# Side-chain swaps in a nanobody against a DUF6894 protein

The target is a DUF6894 domain-containing protein from Hyphomicrobiales.

Target sequence: MKRYYFDLYNGDGLVSDENGQLFESPEQARAEAIRILHDIARDEMPDRDLVKITLKMRDTGGTQVLEASLTLNAAWTA

Starting nanobody, with residues numbered sequentially along the chain: QVQLQESGGGLVQSGGSLRLSCAASRNIFSNLFVGWYRQAPGNQRELVASIIPRSYISYVDSVKGRFTISRDIAENTVYLQMNSLNPEDTAVYYCKGQKLGSDDVDDYWGKGTQVTVSS

Structure prediction before any mutation:
């Protein structure tokens, strides 16, 4: 079991994970990171035409080991 | 505009229990940070309990096993059940929520509710 930390970025805003969560593998932690992004996008997506929400996964040493982003880019074409 | 309002504080004897509530004017407690902080006179505000994305719950060591944070998303309310209270738990308790802004993260704080534990 290893502990991983998930920090959320939205522009200049940061939500730091001070406690982390235990996972049996980094693959399980990655899957959780992606589910976190999905749930946030579903419930919290900013009302803008260009949005990038980024989740950074850190190990206990403070090293970033994964970065995952969701991007929305909407533009009128007519 | 989101507003948070705590209730349920008061005076209680050591060993007693209190349940704090934090009501939001609209739903902000679904998938970002929500938590309880406390501040005793002369001290900095400290995180006591939190719920973070995917309903992961954390407590500061001094309250583990005694306090329980929960939320009711349908009622826009977060709770802190405090059991086995001791005088060192005396503080003003604040709830905090976070919501994504346009290009930042917005923090929302309640005004606080006093909890006083007598010996």
């Amino acid at each position: 079991m290893k502990r991983y930390y998930f920090d959320l970025y939205n522009g200049d805003g940061l939500v730091s994970d001070e406690n982390g969560q235990l996972f049996e593998s980094p693959e399980q932690a990655r899957a959780e990171a992606i589910r976190i992004l999905h749930d946030i996008a579903r419930d919290e997506m900013p009302d803008r035409d260009l949005v990038k929400i980024t989740l950074k996964m850190r190990d206990t040493g403070g090293t970033q080991v994964l970065e995952a982003s969701l991007t929305l880019n909407a533009a009128w074409t007519a | 505009q989101v507003q948070l309002q705590e209730s349920g504080g008061g005076l209680v004897q050591s060993g007693g229990s209190l349940r704090l509530s934090c009501a939001a004017s609209r739903n902000i407690f679904s998938n970002l940070f929500v938590g309880w902080y406390r501040q005793a006179p002369g001290n900095q505000r400290e995180l006591v309990a939190s719920i973070i994305p995917r309903s992961y719950i954390s407590y500061v060591d001094s309250v583990k096993g005694r306090f329980t944070i929960s939320r009711d998303i349908a009622e826009n309310t977060v709770y802190l059940q405090m059991n086995s209270l001791n005088p060192e738990d005396t503080a003003v308790y604040y709830c905090k929520g976070q919501k994504l802004g346009s290009d930042d993260v917005d923090d929302y704080w309640g005004k606080g509710t006093q909890v006083t534990v007598s010996s």

Every complex described here is a computed model, and every binding outcome is a prediction rather than a measurement.

## 1. K99R

Q: Lys99, in the binder's CDR3 loop, forms a salt bridge with target Glu44. What does K99R do?

A: Predicted binding is about the same. Arg99 makes the same bridge, suggesting that either positive side chain serves, and binder Tyr56 gains a hydrogen bond to target Gln21. The starting nanobody remains the working design.

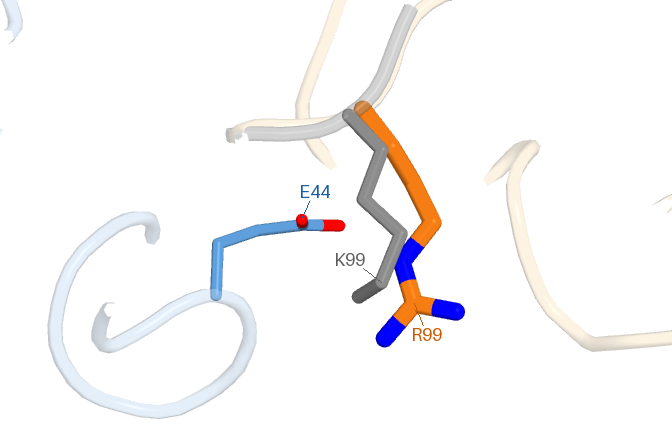
K99R beside target Glu44, with the old side chain in gray, the new one in orange and the target in blue. Each close-up shows one of several predicted models, with close polar atoms joined by dashes; the text follows the consensus of the predictions, so the two can differ.

## 2. N31L

Q: Asn31 in CDR1 hydrogen-bonds to target Asp43 and the backbone of Asp39. How does the nonpolar swap N31L fare?

A: The mutant is more likely to bind, by the model, and becomes the working design. Leu31 only grazes target Glu44, but binder Leu32 now packs against target Leu8 and Val15, and binder Phe33 against Val15. Binder Arg54 loses its salt bridge to target Glu32, along with its contact with the like-charged Arg35. The neighbors' new hydrophobic packing probably outweighs the lost polar bonds.

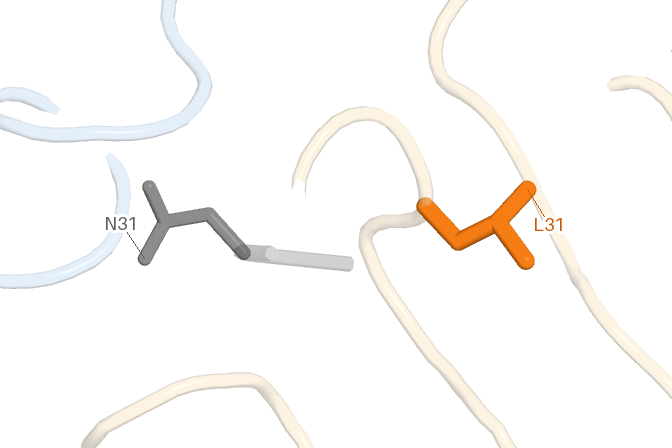
N31L, with the old binder laid onto the new pose and no target residue close enough to draw.

## 3. F33L

Q: In the working design, which now carries N31L, Phe33 rests on target Val15. What follows from F33L?

A: Predicted binding is weaker, and Phe33 stays. The model cannot place the mutant reliably, so its contacts are unknown. Leucine is also hydrophobic, but may cover the valine less well than a broad ring.

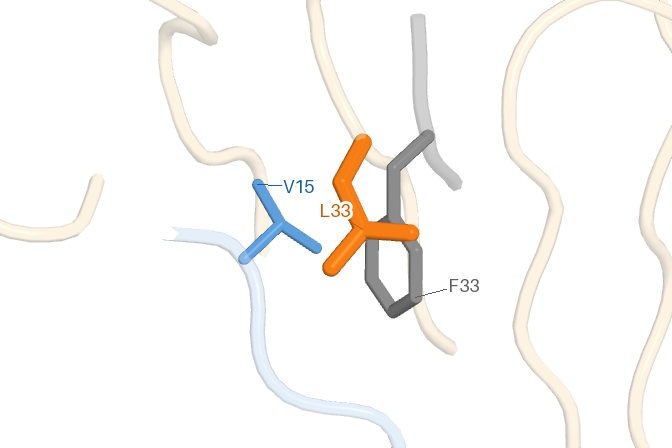
F33L with target Val15.

## 4. I57T

Q: Ile57 in CDR2 just brushes target Gln21. What happens with the smaller, more polar side chain of I57T?

A: The model rates this mutant far less likely to bind and finds no dependable pose, so the swap is dropped. Such a light contact does not explain the loss; isoleucine may instead support the binder's own structure.

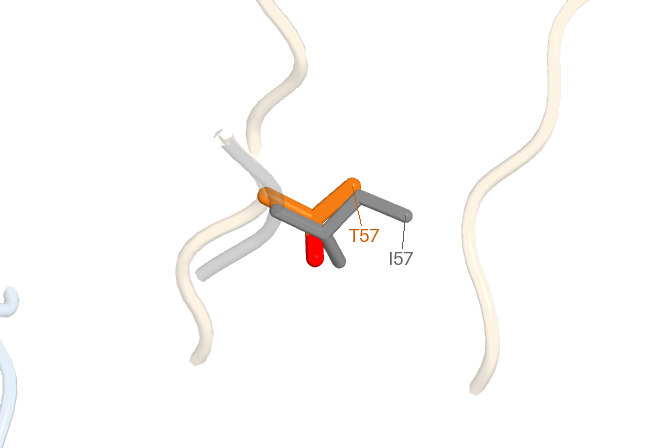
I57T, with no target residue near enough to show.

## 5. F33Y

Q: F33Y adds a hydroxyl to the binder ring that lies against target Val15. How does the prediction respond?

A: Predicted binding becomes much weaker, and the mutant's placement is uncertain. A hydroxyl may be hard to accommodate in these nonpolar surroundings. Since leucine also loses, the site seems to favor both the shape and the nonpolar character of Phe33, which is kept.

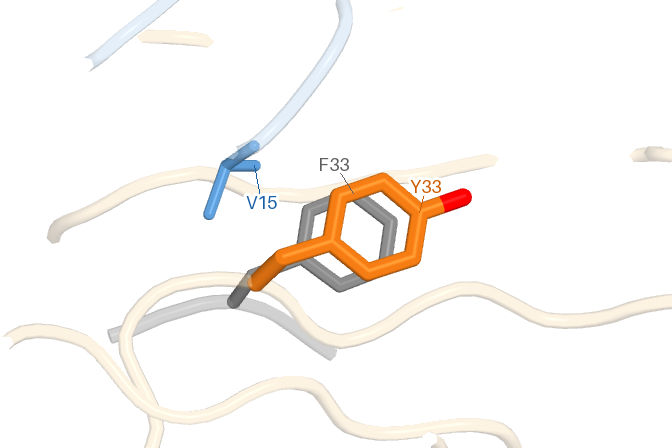
F33Y with target Val15.

## 6. S58L

Q: Ser58 in CDR2 lightly contacts target Asp17, Asn19 and Gly20. What is the effect of S58L?

A: By the model, binding is far less likely, so serine stays. No trustworthy complex emerges, but a bulky, greasy leucine could plausibly crowd this polar target loop.

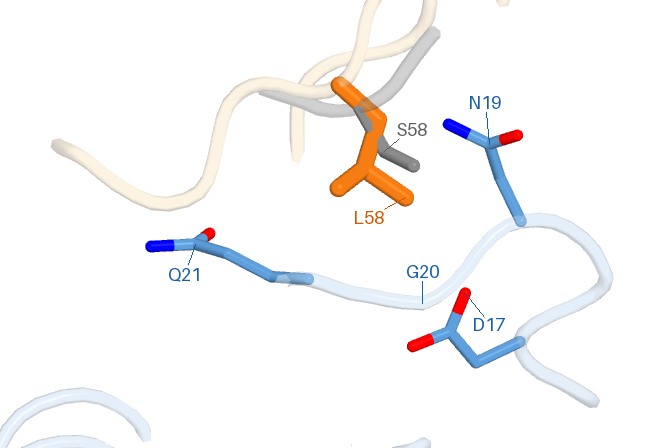
S58L among target Asp17, Asn19, Gly20 and Gln21.

## 7. Q98N

Q: Gln98 in CDR3 leans on target Val15. What if Q98N keeps the amide but shortens the side chain by one carbon?

A: Much weaker binding is predicted, with no settled pose, and Gln98 is retained. Because the chemical group is unchanged, lost reach toward the target strand is a likely cause.

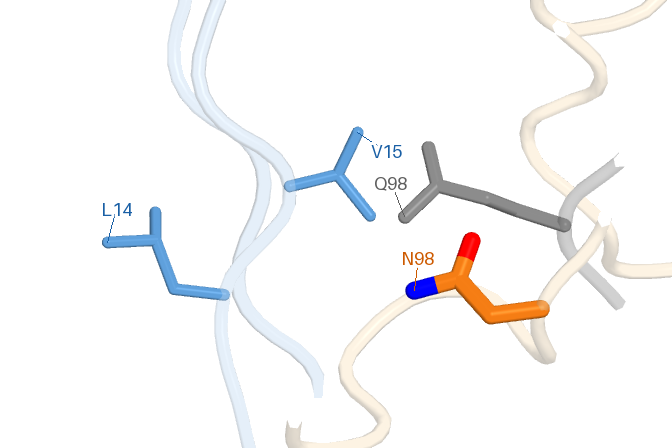
Q98N beside target Leu14 and Val15.

## 8. L100N

Q: Leu100 in CDR3 sits against target Asn10, Glu44 and Pro46. How does L100N, similar in size but polar, compare?

A: It is far less likely to bind, by the model, and is set aside. Its contacts cannot be read with confidence. Leucine probably packs against the proline and the carbon portions of the polar residues, a role that suits an amide poorly.

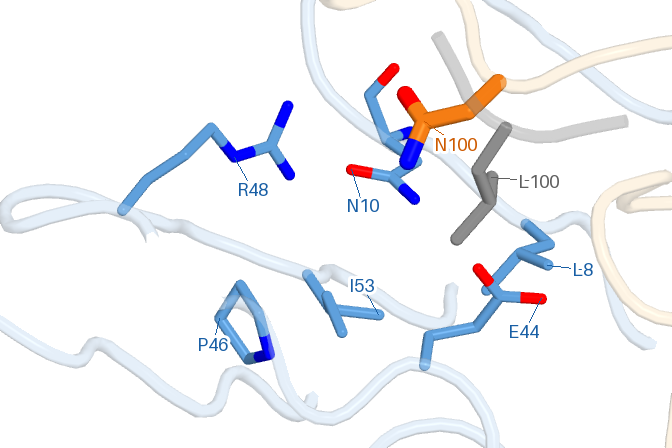
L100N with target Leu8, Asn10, Glu44, Pro46, Arg48 and Ile53.

## 9. L100H

Q: L100H puts a ring where the binder's leucine meets target Asn10, Glu44 and Pro46. What results?

A: Predicted binding is much weaker, and the pose is unresolved. Histidine and asparagine are both polar with flat end groups, which suggests that this site prefers a branched hydrocarbon. Leu100 remains.

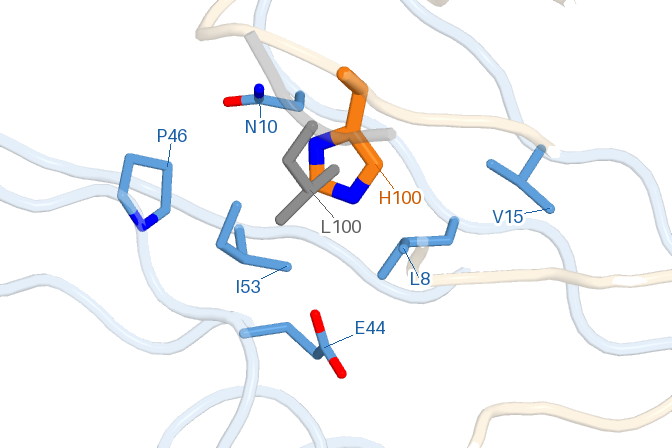
L100H laid onto the earlier design's pose, with target Leu8, Asn10, Val15, Glu44, Pro46 and Ile53.

## 10. Y56N

Q: Tyr56 in CDR2 packs against target Phe6, Asp17, Gln21 and Ile36, and hydrogen-bonds to Asp17. What does Y56N change?

A: The mutant is far less likely to bind in the model, which gives it no reliable position. Asparagine can form hydrogen bonds, but probably lacks the reach and surface to span this patch. The working design keeps tyrosine.

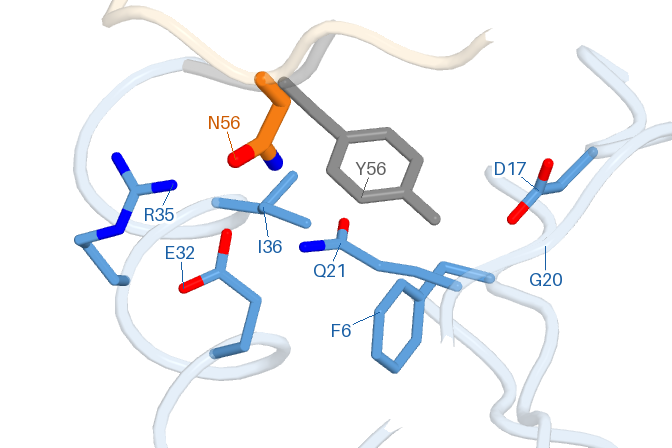
Y56N laid onto the earlier design's pose, with target residues including Phe6, Asp17, Gln21 and Ile36.

## 11. Y56K

Q: Y56K substitutes a positive side chain for the binder tyrosine that bonds to target Asp17. How does it fare?

A: Predicted binding falls steeply, no clear pose appears, and the swap is discarded. Any attraction to the aspartate apparently cannot replace the ring's packing against target Phe6 and Ile36.

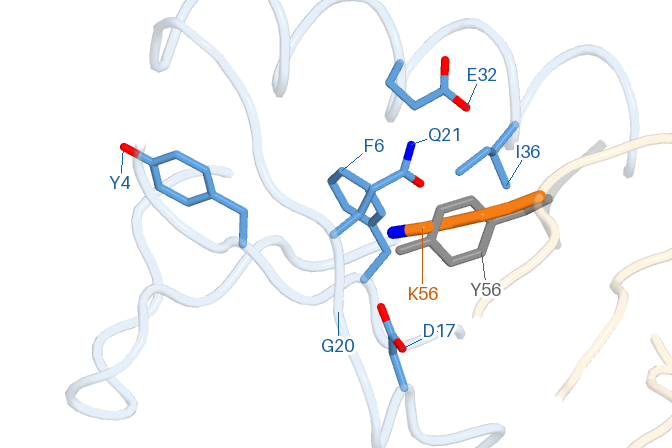
Y56K laid onto the earlier design's pose, with target residues including Phe6, Asp17, Glu32 and Ile36.

## 12. I52R

Q: Ile52 in CDR2 makes a hydrophobic contact with target Ile40. What comes of I52R?

A: The model makes binding far less likely and leaves the arrangement in doubt. Although the target has many acidic residues, this spot probably has little room for a long, charged side chain. Ile52 stays.

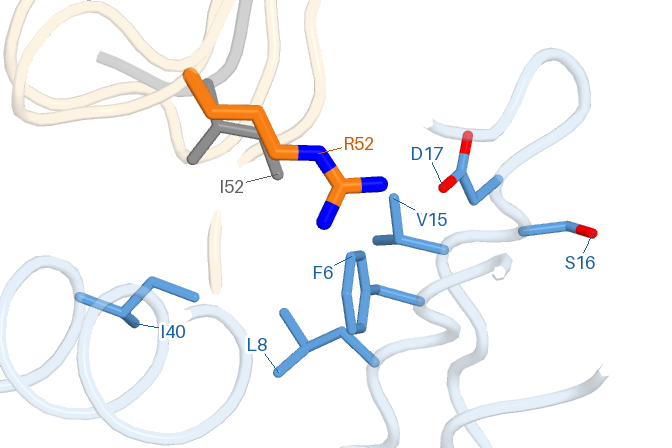
I52R with target Phe6, Leu8, Val15, Ser16, Asp17 and Ile40.

## 13. Y56M

Q: Binder Tyr56 touches nonpolar Phe6 and Ile36 on the target, as well as Asp17 and Gln21. What about the hydrophobic swap Y56M?

A: It gives much weaker predicted binding and is not kept. The new contacts are uncertain, but hydrophobicity alone seems insufficient: methionine has neither the rigid ring nor the hydroxyl.

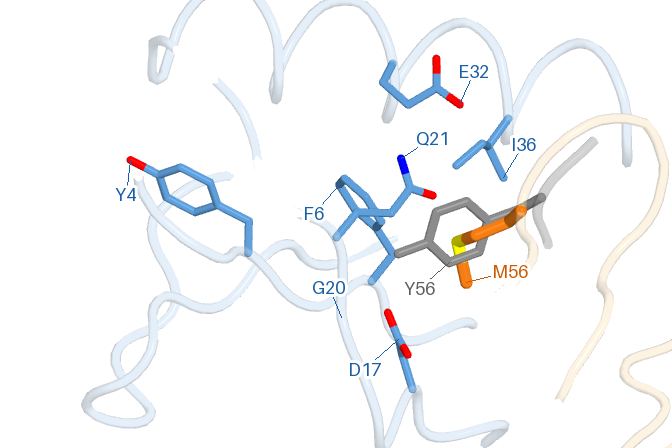
Y56M with target Tyr4, Phe6, Asp17, Gly20, Gln21, Glu32 and Ile36.

## 14. S102T

Q: Ser102 in CDR3 hydrogen-bonds through its backbone to target Arg48. What does the extra methyl of S102T do?

A: This mutant is less likely to bind, by the model, and cannot be placed securely. Threonine's branching may disfavor the local loop shape, even though the bond itself needs no particular side chain. Serine is retained.

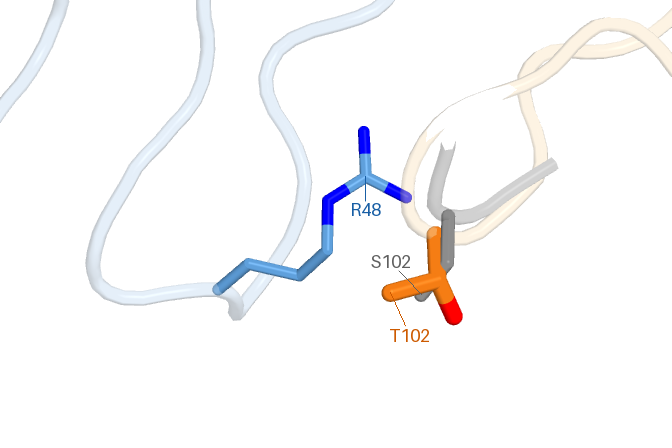
S102T beside target Arg48.

## 15. D103G

Q: Asp103 in CDR3 shares a backbone-to-backbone hydrogen bond with target Asp12. What happens when D103G removes its side chain?

A: Predicted binding weakens, so Asp103 stays. Gly103 keeps the bond to Asp12, but binder Ser102 loses its backbone bond to target Arg48. Glycine's flexibility may loosen the loop.

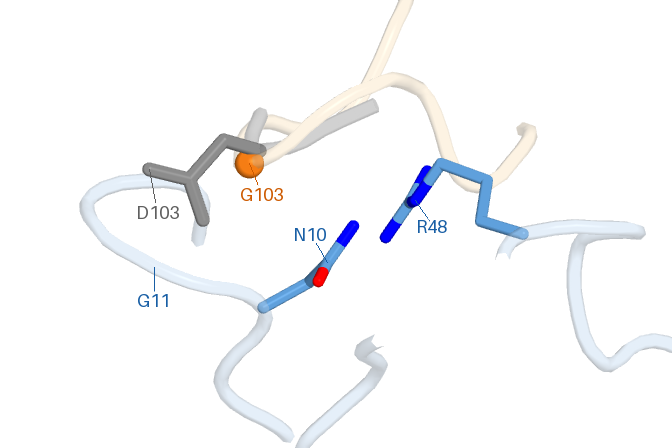
D103G with target Asn10, Gly11 and Arg48.

## 16. Y56I

Q: Y56I puts a branched hydrocarbon in place of the binder ring that contacts target Phe6, Asp17, Gln21 and Ile36. How does it compare?

A: Binding is far less likely by the model, with no convincing pose, and tyrosine stays. Like asparagine, lysine and methionine, isoleucine presumably cannot combine broad, flat packing with a hydrogen bond to Asp17.

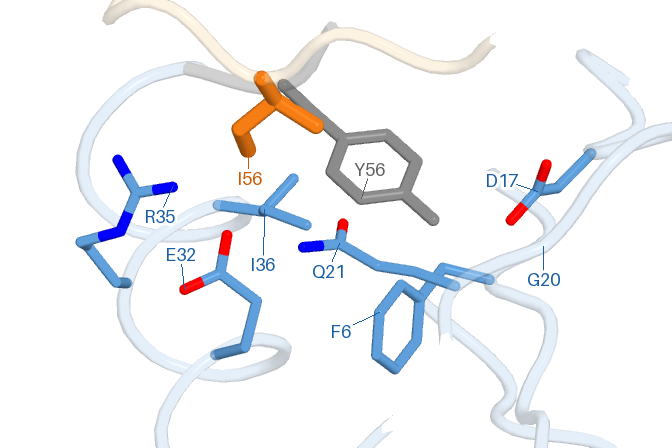
Y56I laid onto the earlier design's pose, with target residues including Phe6, Asp17, Gln21 and Ile36.

## 17. D107E

Q: Asp107 in CDR3 has no consistent contact with the target. What follows when D107E lengthens it while keeping its charge?

A: Predicted binding is stronger, and D107E joins N31L in the working design. Glu107 makes no lasting target contact either. Target Arg48 now bonds to the backbone of binder Leu100 instead of Ser102, and binder Ser55 loses a hydrogen bond to target Asp39. The benefit may come from a shift in CDR3, though the contacts do not clearly explain it.

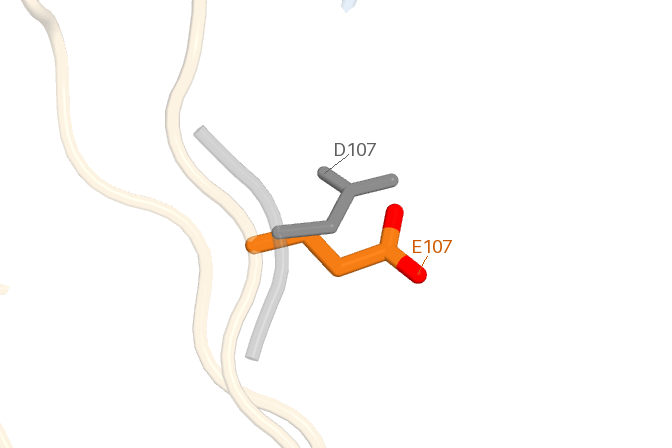
D107E, with no target residue within drawing distance.

## 18. P53A

Q: Pro53 in CDR2 skims Asp39, Ile40 and Asp43 on the target's helix. What does P53A do?

A: The mutant is far more likely to bind, by the model, and becomes the working design. Ala53 has only faint contact with target Ile36, Asp39 and Ile40. Elsewhere, the backbone of binder Leu47 gains a hydrogen bond to target Asn19, binder Ile52 packs against target Asp17, and binder Gln98 bonds to the backbone of target Leu14. Removing proline's rigid ring may let the whole binding face seat better.

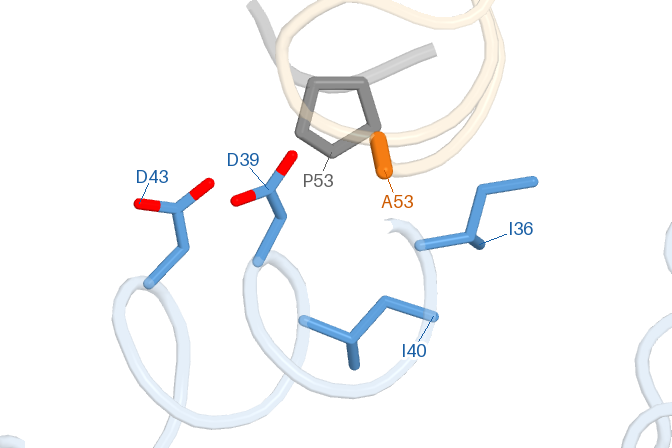
P53A with target Ile36, Asp39, Ile40 and Asp43.

## What this target wants from a binder

The best design overall carries N31L, P53A and D107E, and its predicted binding is far stronger than the starting nanobody's, with a confidently modeled interface.

Final sequence: QVQLQESGGGLVQSGGSLRLSCAASRNIFSLLFVGWYRQAPGNQRELVASIIARSYISYVDSVKGRFTISRDIAENTVYLQMNSLNPEDTAVYYCKGQKLGSDDVDEYWGKGTQVTVSS

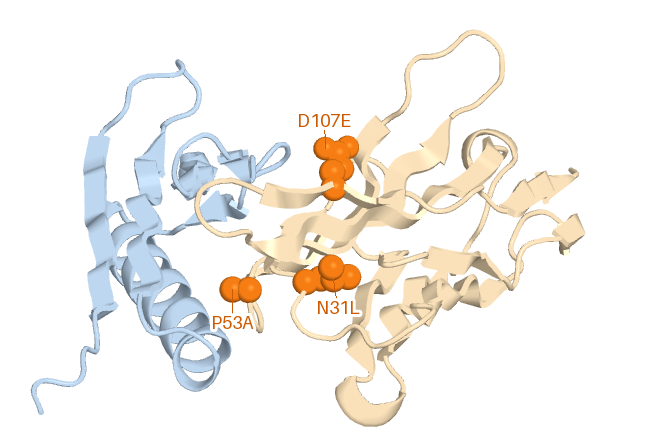
The whole final complex, with the target in pale blue, the binder in pale orange and the side chains changed by N31L, P53A and D107E as orange spheres.

The predictions favor hydrophobic packing around target Val15, supplied by binder Leu32, Phe33 and Val105, with a full-length glutamine at 98 alongside. They favor tyrosine at binder position 56, to pack against target Phe6 and Ile36 while bonding to Asp17, and leucine at 100, against target Asn10, Glu44 and Ile53.

Polar contacts complete the modeled interface. The CDR3 backbone bonds to target Asn10, Asp12 and Arg48, with binder Ser102 preferred over threonine and Asp103 over glycine. In the binder's framework, Tyr37 hydrogen-bonds to target Glu18, and Asp61 forms a salt bridge with target Arg3.

The predictions disfavor replacing the binder's rings at 33 and 56, putting polar or charged groups in place of Ile52, Ile57 or Leu100, and adding bulk at Ser58. They favor leucine at 31, alanine at 53 and glutamate at 107, residues that hardly touch the target and seem to help by letting others fit it better.